# Side-chain preferences of a minibinder against FliT

The target was FliT, a bacterial flagellar protein. Its site was largely helical, with a nonpolar stretch around M31, I61, I87 and I91, another around L47, L101 and I108, and charged residues such as E51, E84 and R105 alongside.

Target sequence: MISWYEYRQLTEREEIMETDANKLIALYKKMLDIAAKEQKEIAGNNLDKIERYCSLKIDIIREIDEINNGESLICCSEKNDELESLIKQIIIINKANAEALSKKRNEIMSELSTVRRRKTAFRAYETCA

The starting design was an 81-residue minibinder that met this site mainly through its third helix.

Starting sequence: MDDMLEALEDLIDFYIGGNKEEFKEFWAKNKESIREFIEKEEKRAKGKDDDEAQLLLALLKNLYADAEIIIIVFDEEEEEE

Predicted structure:
Amino acid sequence: MISWYEYRQLTEREEIMETDANKLIALYKKMLDIAAKEQKEIAGNNLDKIERYCSLKIDIIREIDEINNGESLICCSEKNDELESLIKQIIIINKANAEALSKKRNEIMSELSTVRRRKTAFRAYETCA
Amino acid sequence: MDDMLEALEDLIDFYIGGNKEEFKEFWAKNKESIREFIEKEEKRAKGKDDDEAQLLLALLKNLYADAEIIIIVFDEEEEEE
């Protein structure tokens, strides 16, 4: 027979675990939203906003680490499916944003370069030694 | 530096190829140095009108965030075996 005190302790533990899982989902949703905003600002060439959104993503990761380090979040399979879906979407959009940023950086470097130093090759003496 | 940026980009692409142990080892060894480089670059770019420096900083922060997320995925996979 579970005492009333033991029953309350079990109920409180379940509420804490559910709250942490909901916090993780909210944090990953926020990160996905920021990454989508980042994508828009990359297209608009708004460098200050791009840098700010990237900083916010790092701040969100810190919050996620605090939750994961304080408690292992493997408890709810239904919420794990949602987390996995969010993480996969974030990875896809972050990769797209990194490629877009890299392309814009290369375009700026190309415009600044009056000498094509990176493209200059010493064909005669460049060897596969 | 550009060497750290190239290594990070290669390793994120390598994650898709599935070399989990090399990525974890690289990240554990270099995470602190990469963070210190980002902080140094942020101070250097502050107050300057240098679009290339701002894009480099944004790119480094983006890749840093990606690497941290990938580590979380790898830790979950390791526990499942």

Each design was made from the best one so far, the incumbent, and compared with it. Mutated positions always belong to the binder and lie in helix 3 unless noted. All structures and binding effects are computed estimates that await experimental testing.

## 1. V73→F

V73 only grazed target I87 and I91. With V73→F in place, predicted binding was stronger than for the starting design, and the mutation was kept. F73 packed against target I87, K88 and I91, while binder I69 gained contact with target I90. The larger ring probably reached nonpolar surface that valine was too short to cover.

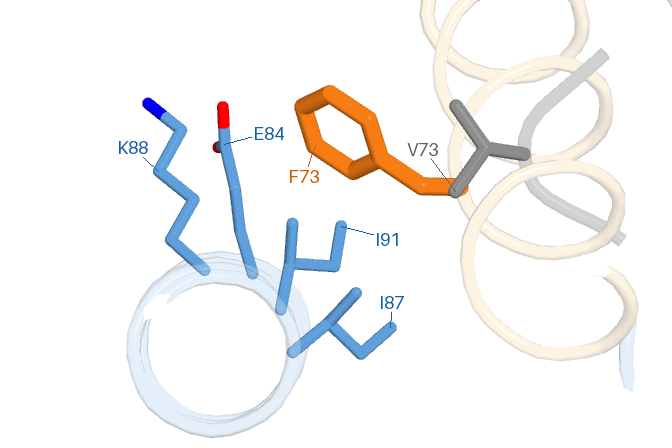
V73→F beside target E84, I87, K88 and I91, with the old side chain in gray, the new one in orange and target residues in blue. Here and below, any dashes link polar atoms that lie close in one sampled model; a bond that most other predictions lack is treated as absent in the text.

## 2. I69→D

I69 sat among target Y28, M31, I61, I90 and I91. Introducing I69→D greatly weakened predicted binding, and the incumbent stood. No reliable pose emerged, but burying a carboxylate in this hydrophobic cluster would probably cost both packing and hydration.

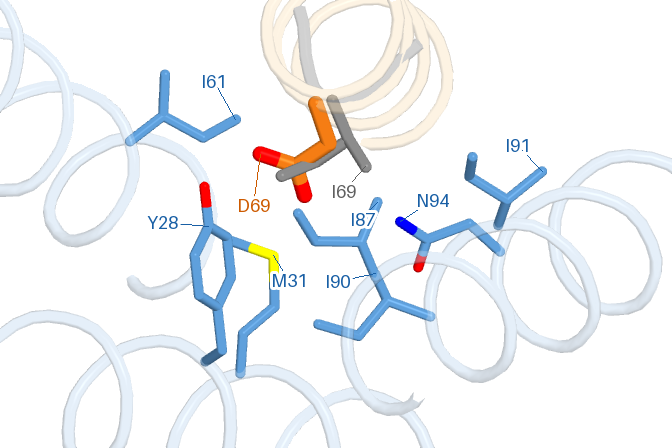
I69→D, overlaid on the earlier design's pose, among target Y28, M31, I61, I90 and I91.

## 3. E80→R

E80 packed against and hydrogen-bonded to target N80, but lay near the like charge of target E84. Variant E80→R was predicted to enhance affinity and became the incumbent. R80 formed a salt bridge with target E84. Turning repulsion into attraction likely outweighed the few packing contacts lost elsewhere.

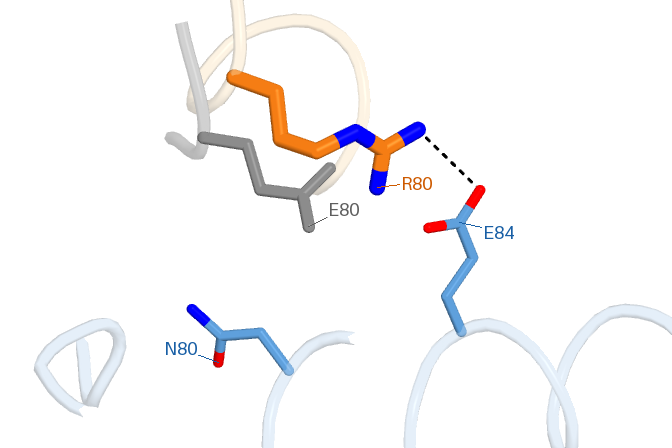
E80→R with target N80 and E84.

## 4. E52→A, A65→Q and D75→N

E52 packed against target M109 and L112, A65 brushed target K57 and I61, and D75 had no persistent partner. The complex carrying E52→A, A65→Q and D75→N was predicted to hold far less tightly than the incumbent's, and the design was dropped. It could not be placed with confidence. Lost packing at 52 or added bulk at 65 might have contributed, but this design could not separate them.

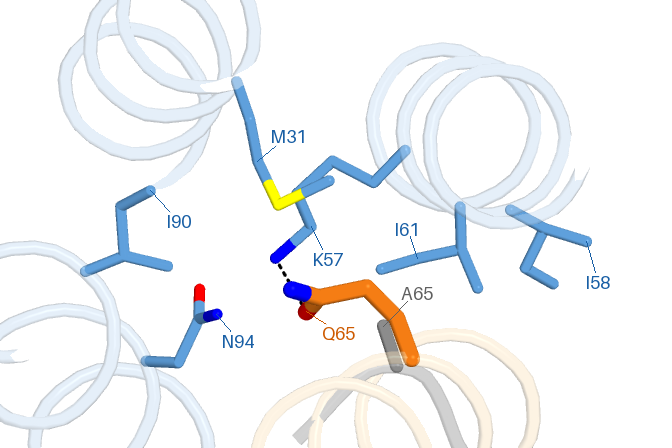
A65→Q near target K57, I58, I61 and N94.

## 5. L5→E, N62→W and R80→K

L5, in helix 1, lightly touched target R105. N62 hydrogen-bonded to target E38 and packed against A98 and L101, while R80 paired with target E84. With L5→E, N62→W and R80→K, the modelled association deteriorated sharply, and none was retained. No dependable pose was found. Tryptophan may have been too large for the space occupied by N62, although its effect was not isolated.

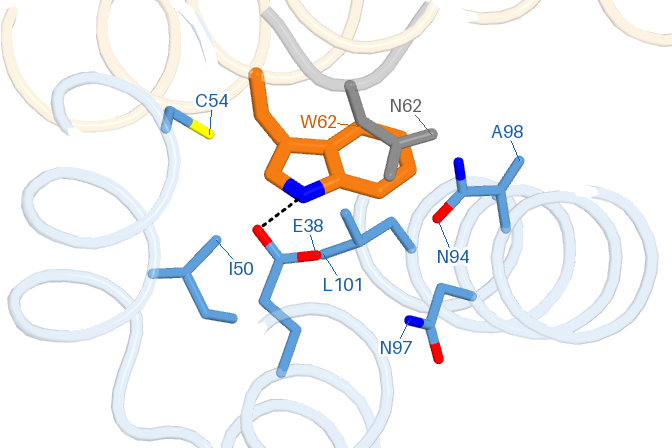
N62→W near target E38, A98 and L101.

## 6. E42→D, L57→I and L59→F

E42, in helix 2, lay near the like-charged target E51, against which binder L57 packed. L59 rested on target A98, L101 and S102. The binder with E42→D, L57→I and L59→F was a far weaker predicted hit than the incumbent and was discarded. Its placement was uncertain, leaving no contacts to explain the loss. Crowding by phenylalanine and isoleucine's lower helix propensity were both possible causes.

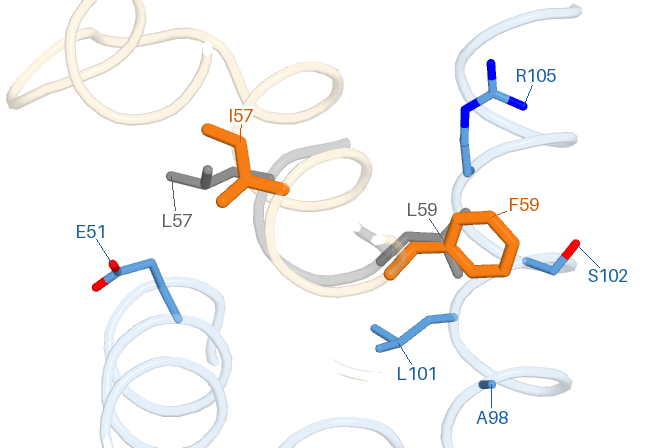
L59→F and L57→I near target E51, A98, L101 and S102.

## 7. A65→Q

A65 made only glancing contact with target K57 and I61. With A65→Q alone in place, predicted binding was much weaker, so the incumbent remained. Q65 packed against target K57 and hydrogen-bonded to N94, but binder A58 lost contact with target L101. The longer side chain may have disturbed the close seating of the helix, at a cost its new contacts did not repay.

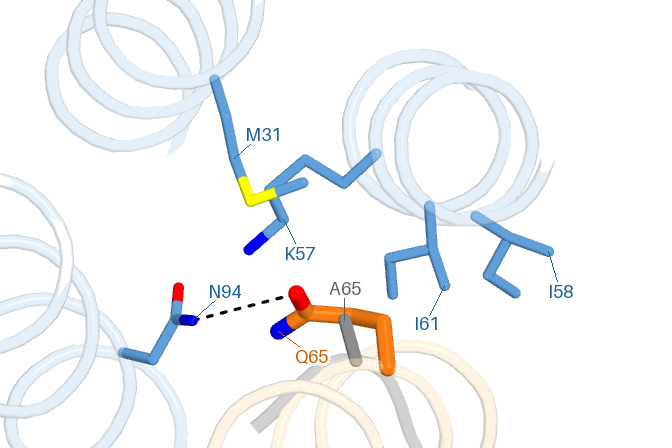
A65→Q with target K57, I61 and N94.

## 8. L55→Y

L55 packed against target L47, K104 and I108. The L55→Y mutation weakened predicted binding and was set aside. Y55 kept those partners, added target L101 and R105, and hydrogen-bonded to N45. Meanwhile, binder L57 and K61 lost packing against target E51 and S55, respectively. In this background, accommodating the ring may have loosened contacts further along the helix.

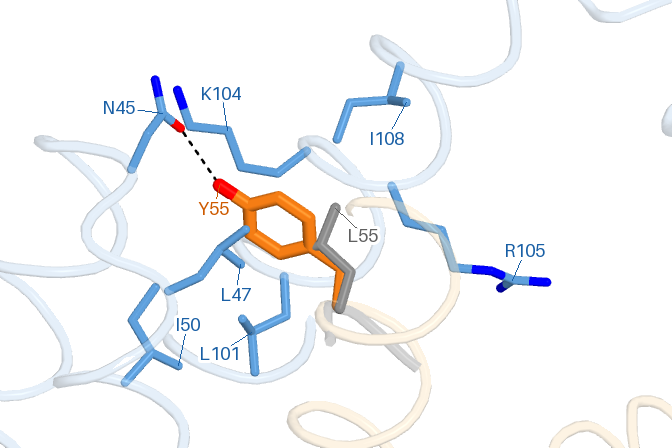
L55→Y among target N45, L47, L101, K104, R105 and I108.

## 9. K61→M

K61 formed a salt bridge with target E51, hydrogen-bonded to S55, and packed against C54, S55 and I58. Variant K61→M was predicted to lower affinity and was not kept. Methionine preserved the packing but neither polar interaction. Although binder N62 gained a hydrogen bond to target K57, the result suggested that lysine's charged tip mattered here.

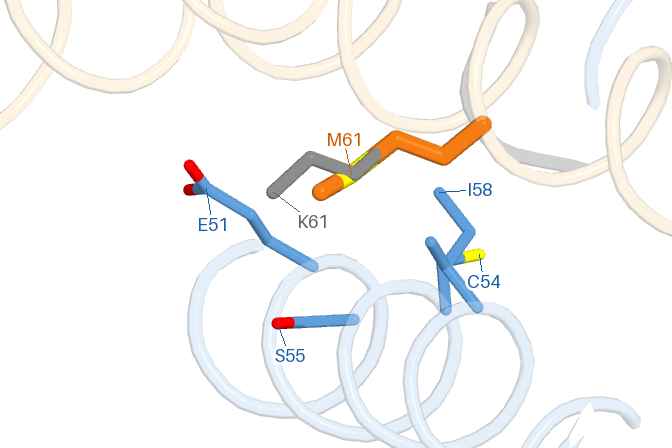
K61→M with target E51, C54, S55 and I58.

## 10. L55→Y, L59→E and Y64→W

L55 lay against target L47, K104 and I108, L59 against A98, L101 and S102, and Y64 against I58. The complex carrying L55→Y, L59→E and Y64→W was predicted to hold far more tightly, and this design became the incumbent.

Y55 made the same contacts as in design 8. E59 still packed against target A98 and S102, and added a hydrogen bond to S102 and a salt bridge with R105. W64 had no lasting target contact. Because L55→Y alone had been unfavorable, the gain evidently required one or both companions. The charge pairing of E59 was a plausible contributor, but neither companion was tested alone.

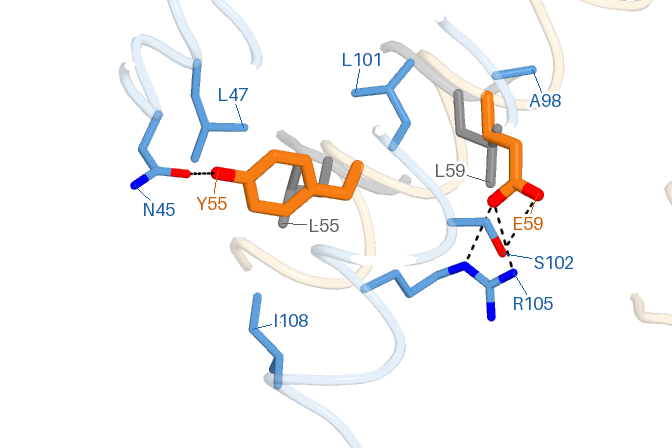
L55→Y and L59→E with target N45, L47, S102, R105 and I108.

## 11. R35→Y, A65→Q and F73→V

R35, in helix 2, had no regular partner. A65 skimmed target I61 and N94, and F73 packed against target E84 and I87. With R35→Y, A65→Q and F73→V, the modelled association deteriorated greatly, and the incumbent stayed.

Y35 packed against target I58 and R62, hydrogen-bonding to the latter. Q65 hydrogen-bonded to target K57 and the backbone of C54, while V73 scarcely reached target I87. The loss was consistent with designs 1 and 7, which had favored phenylalanine at 73 and alanine at 65, and left the effect of Y35 unknown.

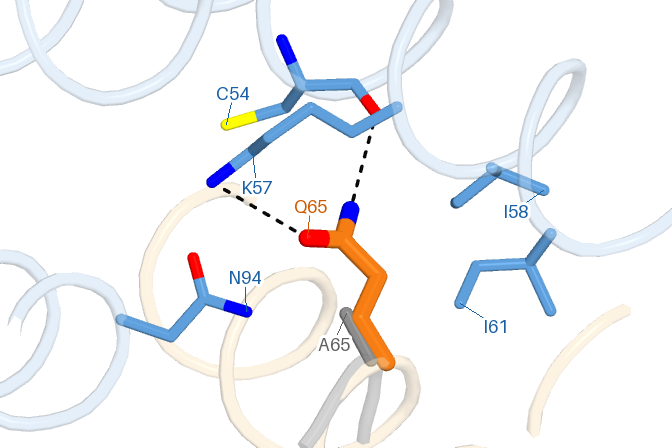
A65→Q beside target C54, K57 and I58.

## 12. D2→E, I69→L and D75→N

Neither D2, in helix 1, nor D75 touched the target consistently, whereas I69 packed against target M31, I61 and I87. The binder with D2→E, I69→L and D75→N was a predicted hit comparable to the incumbent, which was retained. E2 formed a salt bridge with target R105, L69 packed against target M31, I61 and I90, and N75 remained unengaged. Unlike aspartate, leucine probably preserved the hydrophobic fit at 69, although offsetting effects could not be excluded.

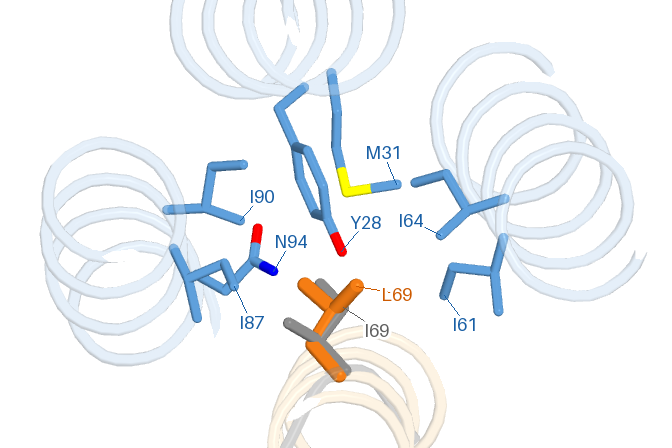
I69→L among target M31, I61, I87 and I90.

## 13. A65→Q

In the incumbent, A65 just touched target I61 and N94. With only A65→Q in place, predicted binding was again much weaker, and alanine was kept. Q65 hydrogen-bonded to target K57 and the C54 backbone and packed against K57, I58 and I61. However, binder E68 lost contact with target I61, and binder R80 its hydrogen bond to target N80. The same result in two backgrounds suggested that alanine's small size let the helices approach closely.

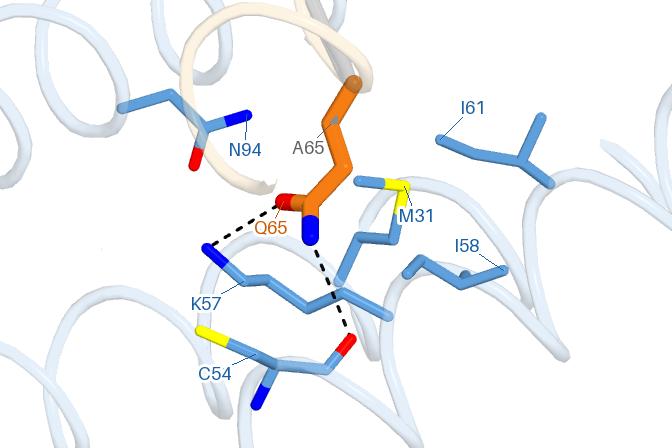
A65→Q with target C54, K57, I58 and I61.

## 14. E68→D

E68 packed against target I61. Introducing E68→D greatly weakened predicted binding, and the mutation was rejected. D68 still touched target I61 but lay near the like charge of target D65. The pose shifted, and binder Y15, I69 and I72 lost packing against target I91, I87 and D65, respectively. The shorter side chain may have held its charge less favorably, and aspartate also tends to destabilize helices.

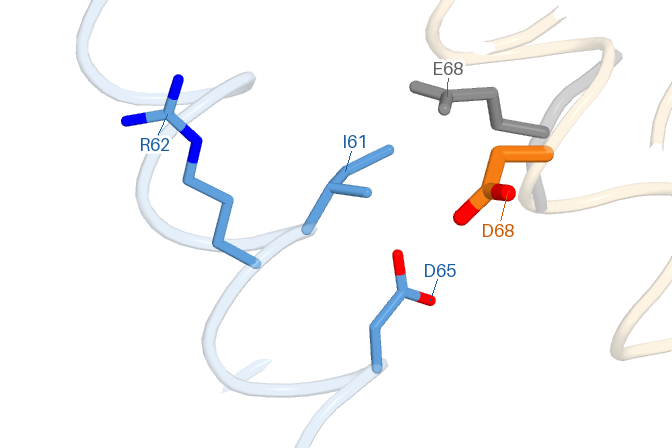
E68→D with target I61, R62 and D65.

## 15. D51→L

D51 packed against target L47. Variant D51→L was predicted to leave affinity about the same and did not displace the incumbent. L51 only brushed target L47 and I108, so the position was probably too peripheral to reward a hydrophobic side chain.

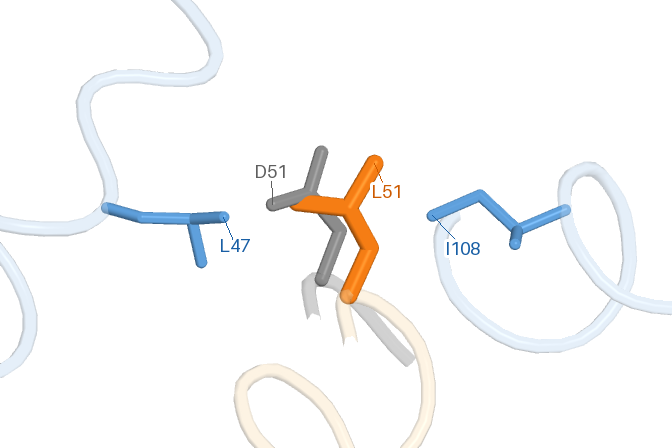
D51→L near target L47 and I108.

## 16. I12→L, L56→G and E59→L

I12, in helix 1, grazed target I91 and K95, and L56 packed against target R105. E59 made its polar contacts with target S102 and R105. The complex carrying I12→L, L56→G and E59→L was predicted to hold far less tightly, and the design was dropped.

L12 had no stable contact, G56 hardly reached target R105, and L59 packed against target A98, L101 and S102 without polar bonds. The result fitted a useful role for E59, but glycine's lost packing and low helix propensity could equally have explained it.

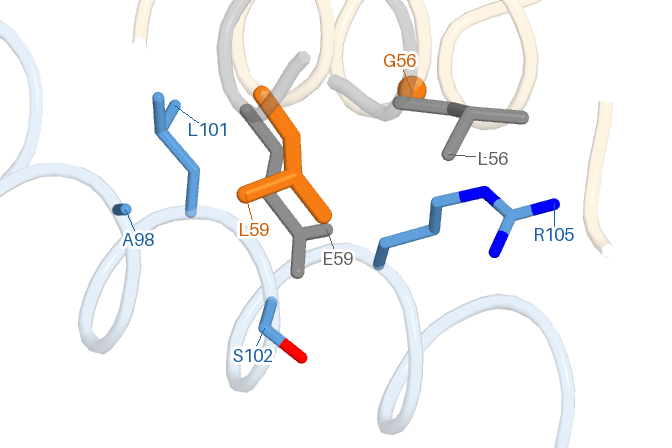
E59→L and L56→G near target A98, L101, S102 and R105.

## 17. E76→Q

E76 lightly touched target N68 and L73. With E76→Q, the modelled association seemed to hold, and the incumbent was unchanged. Q76 brushed the same residues and target L83. The charge probably mattered little because it had no pairing partner.

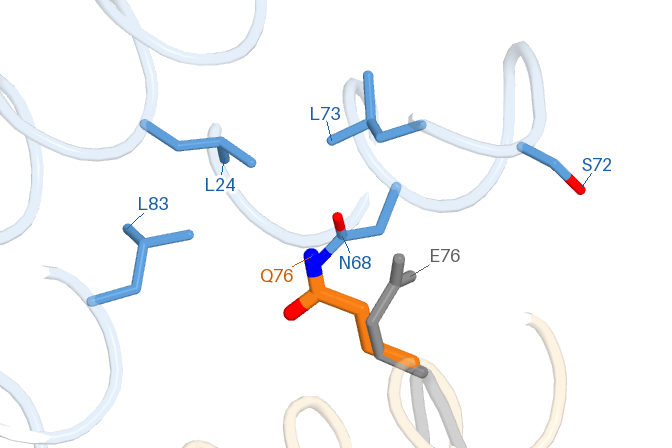
E76→Q near target N68, L73 and L83.

## 18. Q54→R

Q54 packed against target L47. The binder with Q54→R was a predicted hit comparable to the incumbent and was not adopted. R54 packed against target L47 and E51 and formed salt bridges with D48 and E51. These contacts did not explain the unchanged result, although exposed salt bridges often gain little over hydration.

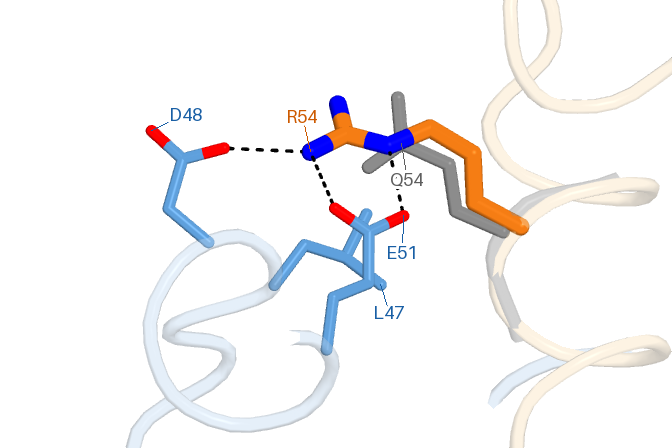
Q54→R with target L47, D48 and E51.

## The final design and the target's preferences

Design 10 was the best overall, carrying L55→Y, L59→E, Y64→W, V73→F and E80→R. Its interface was modelled with confidence, and its predicted binding was far stronger than that of the starting design.

Final sequence: MDDMLEALEDLIDFYIGGNKEEFKEFWAKNKESIREFIEKEEKRAKGKDDDEAQYLLAELKNLWADAEIIIIFFDEEEERE

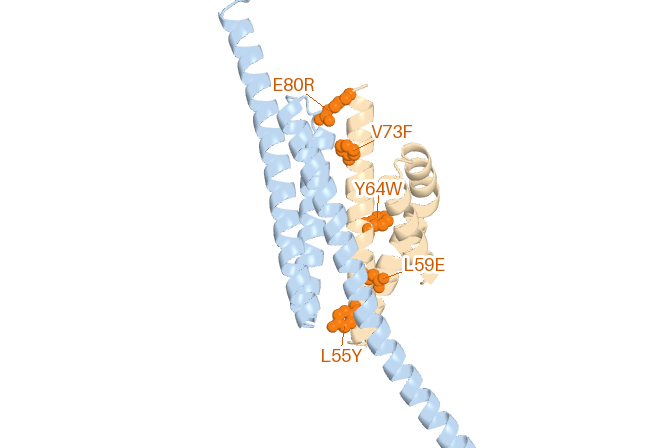
The final complex, with the target in pale blue, the binder in pale orange and side chains that differ from the start as orange spheres.

The predictions favored a closely seated third helix with hydrophobic side chains facing target M31, I61 and I87: isoleucine, or probably leucine, at binder position 69 and phenylalanine at 73. Near target R105, they favored Y55 and E59 as part of a set with W64, but not Y55 alone. Lysine was preferred to methionine at 61 and arginine to glutamate at 80, although their salt bridges with target E51 and E84 did not persist in the final model. Binder L56 and N62 also lay in the interface, but were changed only in unfavorable combinations.

The changes to avoid, according to the predictions, were aspartate at 68 or 69 and glutamine in place of the small A65. The substitutions tried at 51, 54 and 76 made little difference. Overall, the predictions favored side chains that preserved the fit of the whole helix over those that merely added local contacts.